# Mutations in an antibody Fv designed against a bacterial sigma factor

The target was a bacterial sigma factor, or one domain of it, from the protein family that directs RNA polymerase to promoters. The site was a helical surface on which acidic and basic side chains surround a few hydrophobic ones.

Target: MAGDAVAAVEHVFRQEKGRVLAGLMRRFGDLGLAEDVLQEACRKALELWPRTGIPDNPAAWLSSVARNAGLDRRCCT

Starting Fv: VH: QVQLKESGPGLVAPSQSLSITCTVSGFSLTSDYVNWVRQPPGKGLEWLGMIRSSGSTYYNSALKSRLSISKDNSKSQVFLKMNSLHTDDTARYYCARSILYIMDYWGQGTTLTVSS VL: DIQMTQSPASLSASVGETVTITCRASGNIRIYLAWYQQKQGKSPQLLVYYASRLADGVPSRFSGSGSGTQYSLKINSLQPEDFGSYYCQHIGSTPFTFGGGTKLEIK

This is the structural model for those sequences.
Amino acid sequence: MAGDAVAAVEHVFRQEKGRVLAGLMRRFGDLGLAEDVLQEACRKALELWPRTGIPDNPAAWLSSVARNAGLDRRCCT
Amino acid sequence: QVQLKESGPGLVAPSQSLSITCTVSGFSLTSDYVNWVRQPPGKGLEWLGMIRSSGSTYYNSALKSRLSISKDNSKSQVFLKMNSLHTDDTARYYCARSILYIMDYWGQGTTLTVSS
Amino acid sequence: DIQMTQSPASLSASVGETVTITCRASGNIRIYLAWYQQKQGKSPQLLVYYASRLADGVPSRFSGSGSGTQYSLKINSLQPEDFGSYYCQHIGSTPFTFGGGTKLEIK
């Protein structure tokens, strides 16, 4: 697989976390939930990207996956 | 370079409260998480809780009623407080940084003895 | 909550031998397992994370494997500096539970 998926996820977490969390906070109004779903998205990336490759925009991918996880949690909790 | 250092009272009587400070350097408390772990003499590791960069906290459920974790981002300090101490709380207490829940840097630990 | 059962509790082996320590999770934890080494009187040090990825500076004679509920730490060609205690930890969700530990004695 191309690239080091762990390094890519760590980079986004350190460099883009504030921006991603701000978007999730605007959507959900709950910073704890926003952090939970970002962590879930990072874990999905760690499992998937070694097989599929790293997406062109890793931060956008993580934001989208986290938002969908947050919508699912509101549905099922 | 990442460093964490615990400081605490050393010896405390039963029923009193514990306060341990973790002073960190080489990373920001606004970006990384800090965990607390304890180890009774001759025994294994027990995860106590975590404070996230946002300030939100998670605790070991068995100890949740007695634990409080807080921080001061500007002083680079994380605080562990525990009420109603028992002799069973005698242990070495560690703080550890985590990124994506991997505890990659640990403090040296500080020993708490709870004794009558 | 996920419980981690680690075995053996203690292990004695000679320099140059290969040893394996195992960890069983009470539920599926996928890749979300870490291994730590703790030498007598010292803090734990990360060896392996995400089940199989070596931490920086860890010798290649250490390897982690497993998925689902069964995980192993293998030490090839055991060296004198490898004695101490080893712990697994679930890192996928809180609580981040540790295994009970394995004391490795050389000889």

Residues are numbered sequentially along each chain, not by an antibody scheme. All structures and binding effects described here were computed, and none was measured. Each variant was built from, and compared with, the best design so far.

Variant 1. Heavy-chain Tyr101→Asn left predicted affinity about the same, and the starting design was kept. The tyrosine had rested against target Gln39 and Arg43, which asparagine only grazed, and light-chain Gly92 lost its backbone hydrogen bond to Arg43. The ring therefore seemed dispensable here.

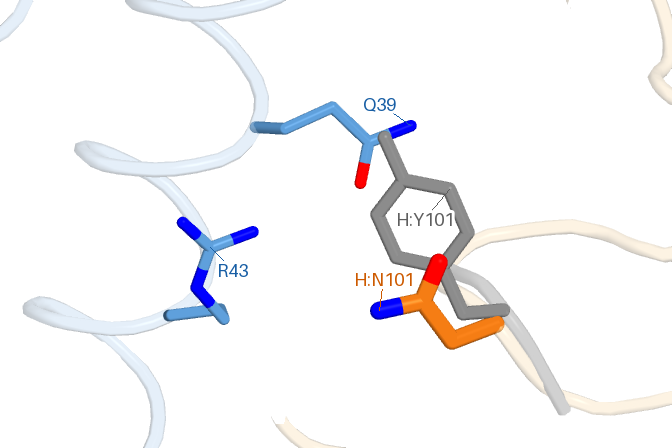
Heavy-chain Tyr101→Asn near target Gln39 and Arg43, with the old side chain gray, the new one orange and target residues blue. These views use one predicted model apiece and draw its polar contacts as dashes; the description keeps to bonds found in a majority of the models.

Variant 2. With heavy-chain Ser54→Ile and Tyr58→Thr, computed binding went down sharply, and the pair was discarded. Ser54 had touched target Leu31 and hydrogen-bonded to Glu35, while Tyr58 had bonded to Asp36. The variant could not be placed reliably, perhaps because isoleucine offers no hydroxyl and threonine's has little reach.

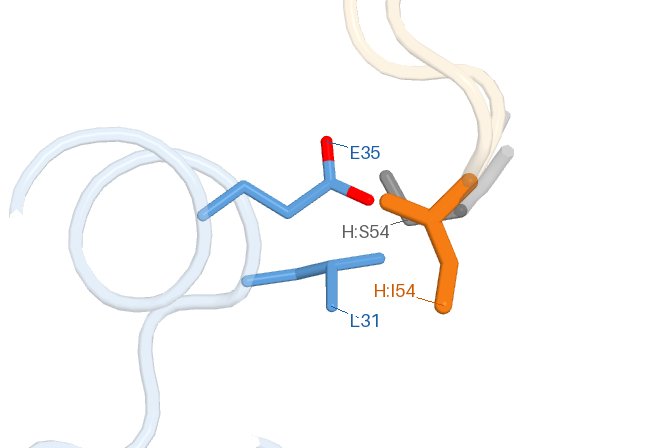
Heavy-chain Ser54→Ile beside target Leu31 and Glu35.

Variant 3. Heavy-chain Ser31→Asp and Arg52→Gly gave weaker predicted binding and were dropped. Asp31 gained a backbone hydrogen bond to target Lys17. Glycine, however, replaced none of arginine's salt bridges to target Glu35 and Asp36, nor its hydrogen bond to the Gly32 backbone. The binder shifted and lost packing at target Val6, Val9 and Glu47.

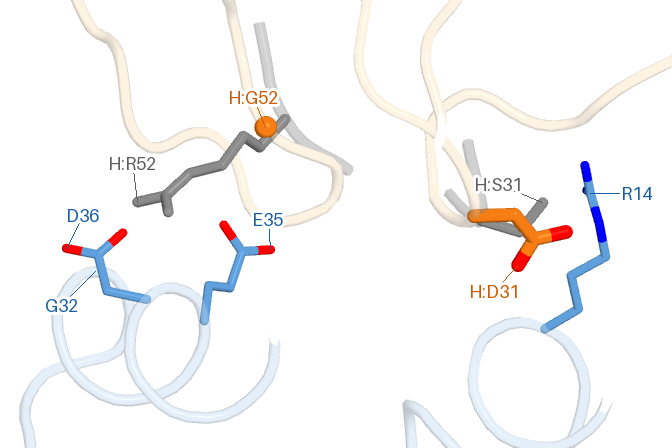
Heavy-chain Ser31→Asp and Arg52→Gly with target Arg14, Gly32, Glu35 and Asp36.

Variant 4. Predicted affinity was far lower with heavy-chain Arg52→Phe and Leu100→Asp, so neither was retained. No dependable complex emerged. Besides the loss of the Arg52 salt bridges, a carboxylate replaced a leucine nestled among target Val9, Glu10, Phe13 and Cys42. Burying charge in that largely nonpolar patch was probably costly.

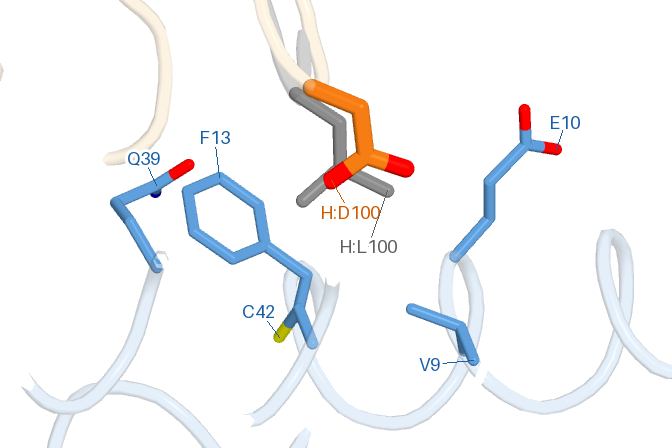
Heavy-chain Leu100→Asp, laid onto the earlier pose, among target Val9, Glu10, Phe13, Gln39 and Cys42.

Variant 5. Heavy-chain Ser53→Glu with light-chain Gly92→Pro decreased predicted affinity greatly and was set aside. Ser53 had hydrogen-bonded to target Lys17 and Glu35, and the Gly92 backbone to Arg43. The variant's placement was uncertain, but glutamate could crowd and repel Glu35, and proline could distort the light-chain loop.

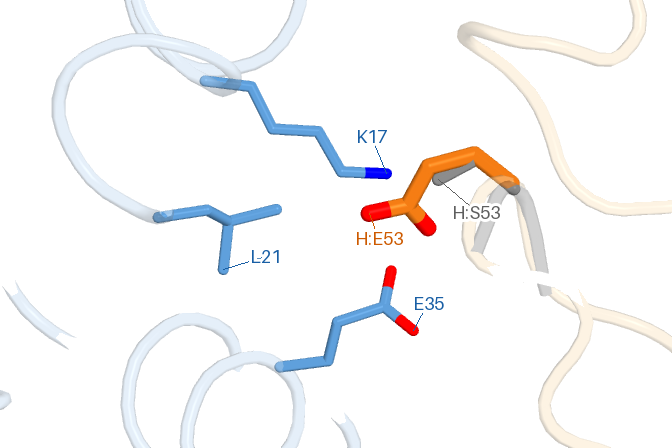
Heavy-chain Ser53→Glu, laid onto the earlier pose, near target Lys17, Leu21 and Glu35.

Variant 6. With heavy-chain Arg52→Leu and Tyr101→Gly, computed binding went up, making this the best design so far. Leucine gave up the salt bridges but still lay against target Glu35, while Gly101 hardly reached Arg43. Heavy-chain Tyr33 gained packing against Glu35 and Gln39, and Leu100 traded target Val9 and Phe13 for Gln39. This repacking may have outweighed the lost charge pairing, though neither mutation was tested alone.

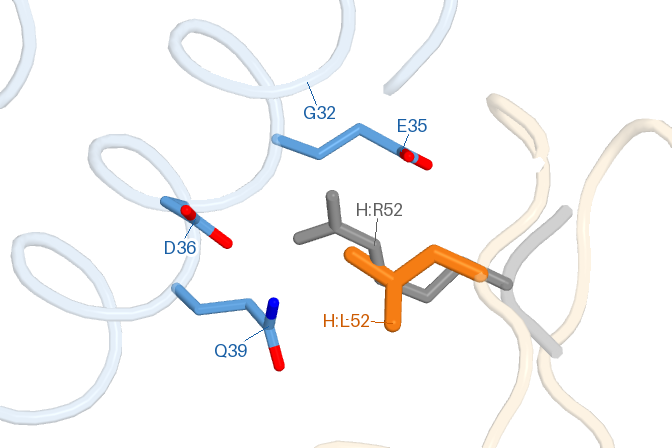
Heavy-chain Arg52→Leu with target Gly32, Glu35, Asp36 and Gln39.

Variant 7. Heavy-chain Asp32→Ala and light-chain Tyr32→Val made predicted binding much weaker and were rejected. The aspartate had formed a salt bridge with target Arg14, and the tyrosine had both covered and hydrogen-bonded to Arg43 and Glu47. The smaller replacements seemed ill-equipped for these roles, and no credible binding arrangement was found.

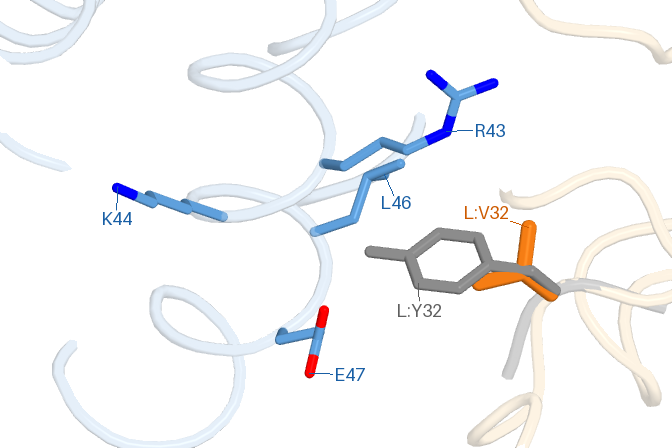
Light-chain Tyr32→Val, laid onto the earlier pose, near target Arg43, Lys44, Leu46 and Glu47.

Variant 8. Computed binding went down steeply with heavy-chain Ser53→Arg and light-chain Tyr50→Ser, and both were abandoned. Ser53 had hydrogen-bonded to target Glu35, and Tyr50 had lain across Val6 and Leu46. The model settled on no clear orientation. Arginine may have been too bulky despite its complementary charge, and serine too small to cover the hydrophobic pair.

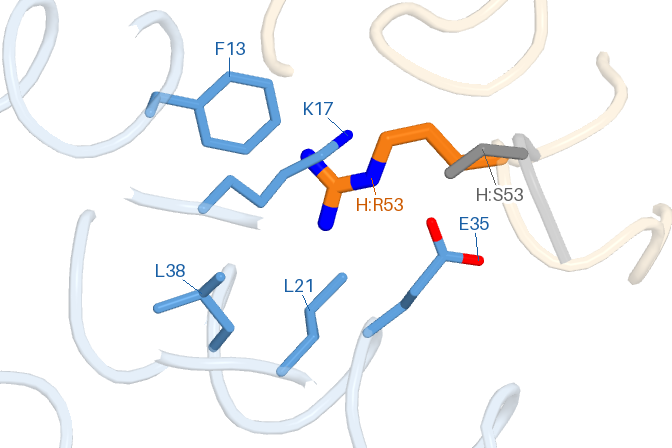
Heavy-chain Ser53→Arg, laid onto the earlier pose, near target Phe13, Lys17, Leu21, Glu35 and Leu38.

Variant 9. Light-chain Tyr32→Phe increased predicted affinity and was carried forward. The hydrogen bonds to target Glu47 and the Arg43 backbone disappeared, but the ring stayed against both residues, and light-chain Ile31 gained contact with Glu47. The ring was apparently the useful part, and the hydroxyl may not have repaid the cost of shedding its water.

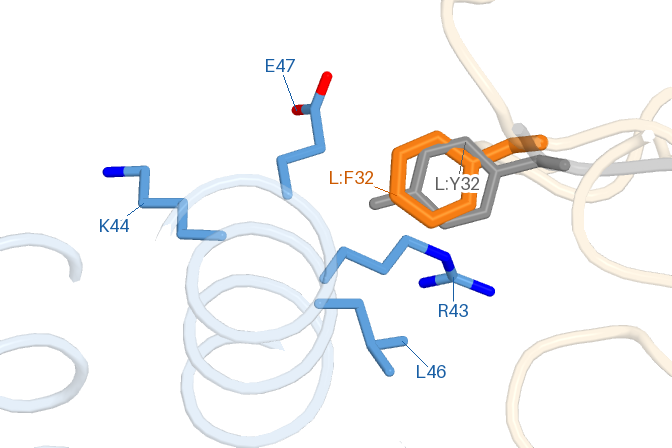
Light-chain Tyr32→Phe beside target Arg43, Lys44, Leu46 and Glu47.

Variant 10. Heavy-chain Leu100→Phe with light-chain Gly92→Tyr gave much lower predicted affinity and went no further. Phe100 kept target Cys42 and a backbone hydrogen bond to Arg43, but exchanged packing against Gln39 and Arg43 for Phe13. Tyr92 lost glycine's backbone bond to Arg43. Either ring may have fitted poorly around that arginine.

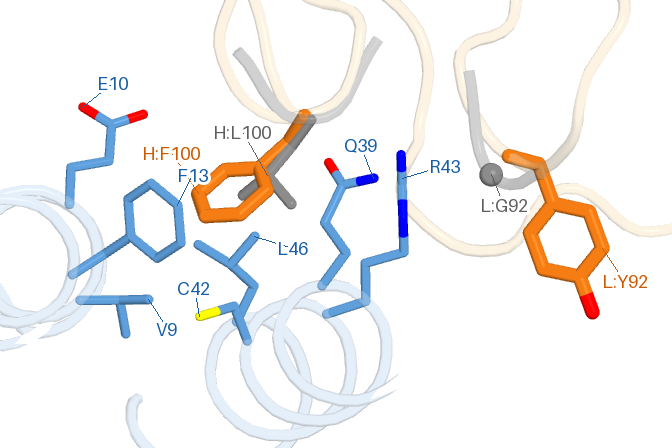
Heavy-chain Leu100→Phe and light-chain Gly92→Tyr with target Phe13, Gln39, Cys42 and Arg43.

Variant 11. Predicted binding was weaker with heavy-chain Gly101→Tyr and light-chain Gly92→Tyr, which were not adopted. Tyr101 regained contact with target Gln39 and Arg43, and position 92 kept its backbone hydrogen bond. Heavy-chain Leu100, however, lost its hold on both target residues, suggesting that the added bulk displaced it.

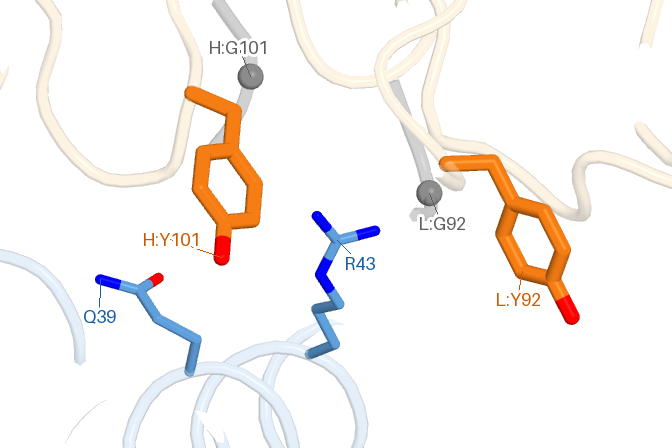
Heavy-chain Gly101→Tyr and light-chain Gly92→Tyr near target Gln39 and Arg43.

Variant 12. Heavy-chain Ile99→Arg and Gly101→Tyr gave higher predicted affinity, and this became the best design so far. Arg99 lay against target Phe13 as isoleucine had, and Tyr101 again met Gln39 and Arg43. The binder shifted, moving heavy-chain Tyr33 from target Glu35 to Asp36, which Leu52 also reached. The new register may explain the gain. The result also pointed toward light-chain Tyr92 as the liability in variant 11.

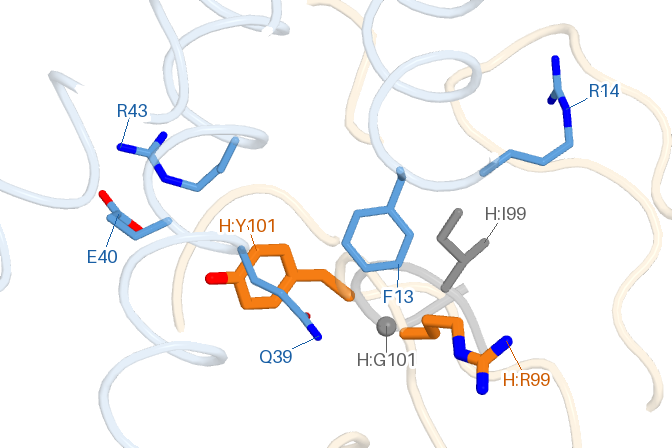
Heavy-chain Ile99→Arg and Gly101→Tyr with target Phe13, Arg14, Gln39, Glu40 and Arg43.

Variant 13. With heavy-chain Tyr33→Trp and Arg99→Gln, predicted binding was stronger, and both were kept. Tryptophan, which can donate a hydrogen bond from its ring, preserved the bond to target Asp36 and the packing against Gln39. Gln99 only skimmed Phe13 and Gln39. Heavy-chain Ser53 gained a hydrogen bond to Asp36, and Ser31 came against Glu35. A better fit along this acidic helix may have helped, but the mutations' contributions could not be separated.

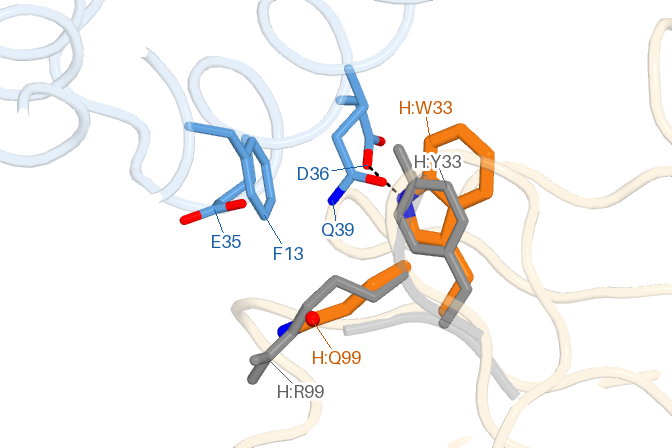
Heavy-chain Tyr33→Trp and Arg99→Gln with target Phe13, Glu35, Asp36 and Gln39.

Variant 14. Heavy-chain Ser56→Met scarcely changed computed binding and was not taken up. Serine had only brushed target Arg73, and methionine found no lasting partner, consistent with a position at the interface's edge.

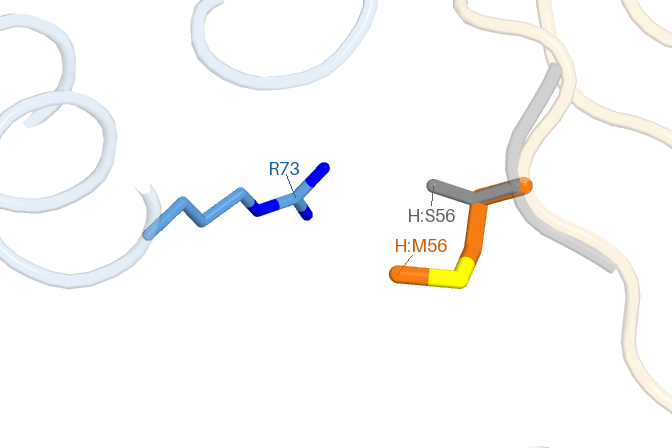
Heavy-chain Ser56→Met near target Arg73.

Variant 15. Predicted affinity was essentially unchanged by heavy-chain Ser31→Tyr, so serine stayed. Tyrosine preserved the contact with target Glu35 and the backbone hydrogen bond to Gln39, and additionally reached Leu21 and Leu31. The contacts did not explain why this extra packing brought no benefit.

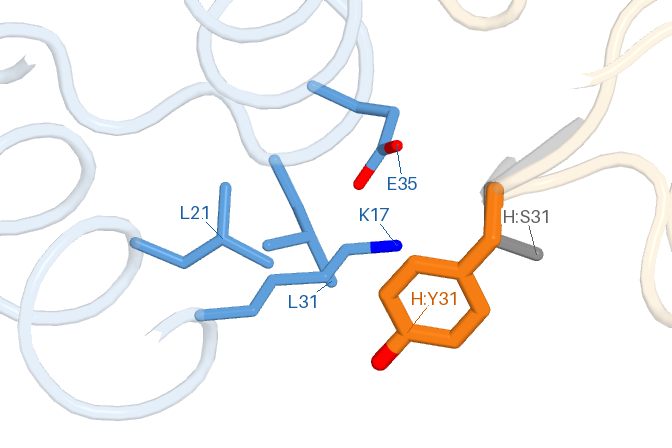
Heavy-chain Ser31→Tyr with target Lys17, Leu21, Leu31 and Glu35.

Variant 16. Heavy-chain Ser31→Tyr together with Ser53→Tyr decreased predicted affinity markedly and was discarded. Ser53 had sat against target Gly32 and hydrogen-bonded to Asp36. In a shifted complex, Tyr53 instead met Leu21, Glu35 and Gln39, and Tyr31 moved to Lys17. Heavy-chain Trp33, Leu52 and Ser54 also lost interactions with Asp36. Since Tyr31 alone was tolerated, bulk at position 53 was the likely cause.

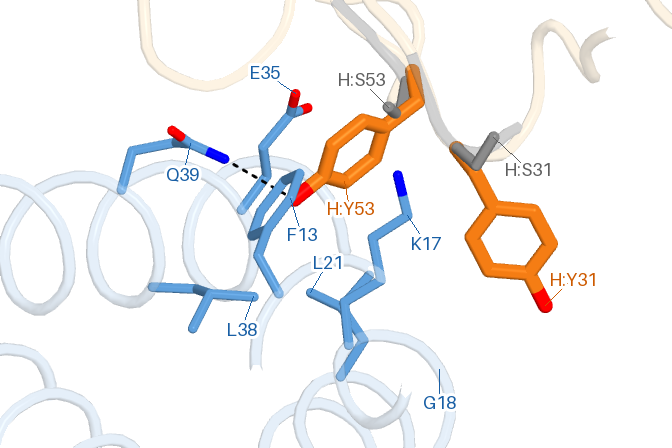
Heavy-chain Ser53→Tyr and Ser31→Tyr, with the old binder laid onto the new pose, near target Lys17, Leu21, Glu35 and Gln39.

Variant 17. Heavy-chain Ser53→His and Leu100→Val left predicted binding far weaker, and neither was kept. The complex could not be modelled with confidence. Histidine may have crowded serine's place beside target Gly32 and Asp36, while the shorter valine may have fallen short of Phe13 and Cys42.

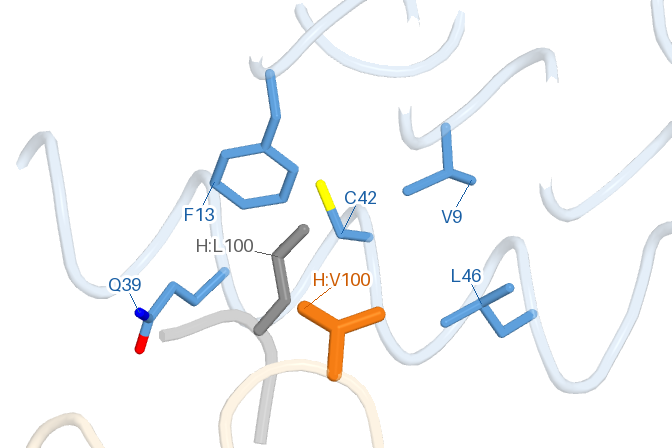
Heavy-chain Leu100→Val among target Val9, Phe13, Gln39, Cys42 and Leu46.

Variant 18. Computed binding went down substantially with light-chain Tyr50→Gln, so tyrosine remained. Glutamine still touched target Val6 but no longer Leu46, which light-chain Ile31 also lost. A broad ring appeared necessary to span these hydrophobic residues.

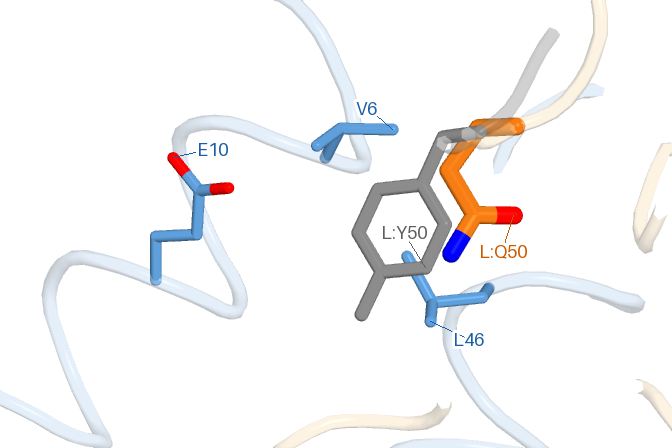
Light-chain Tyr50→Gln with target Val6, Glu10 and Leu46.

The best design overall was variant 13, with far higher predicted affinity than the start and a confidently modelled interface. Its net mutations were heavy-chain Tyr33→Trp, Arg52→Leu and Ile99→Gln, and light-chain Tyr32→Phe.

Final Fv: VH: QVQLKESGPGLVAPSQSLSITCTVSGFSLTSDWVNWVRQPPGKGLEWLGMILSSGSTYYNSALKSRLSISKDNSKSQVFLKMNSLHTDDTARYYCARSQLYIMDYWGQGTTLTVSS VL: DIQMTQSPASLSASVGETVTITCRASGNIRIFLAWYQQKQGKSPQLLVYYASRLADGVPSRFSGSGSGTQYSLKINSLQPEDFGSYYCQHIGSTPFTFGGGTKLEIK

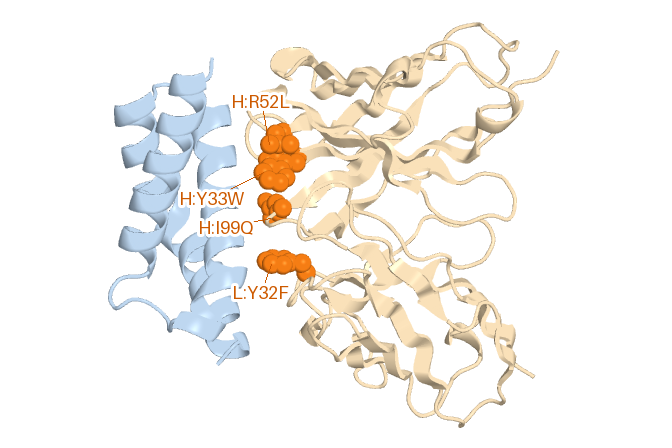
The final complex, with the target pale blue, the binder pale orange and side chains that differ from the start as orange spheres.

Against this target, the predictions favored nonpolar packing combined with compact hydrogen bonding. In the light chain, they favored Tyr50 across target Val6 and Leu46, and Phe32 against Arg43, Leu46 and Glu47. Gly92 bonded through its backbone to Arg43, while light-chain Arg30 and Arg53, never varied, paired with target Glu47 and Glu10. In the heavy chain, the preferred arrangement placed Leu100 against target Phe13 and Cys42, and gathered Trp33, Leu52 and the small hydroxyl-bearing Ser53 and Ser54 around Asp36, without a salt bridge there. Heavy-chain positions 31, 56, 99 and 101 were more permissive.

The predictions argued against losing the ring at light-chain position 50 and against larger side chains at heavy-chain position 53. On evidence from paired mutations only, they also discouraged replacing heavy-chain Leu100 or Ser54, or light-chain Gly92, and removing the ring at light-chain position 32.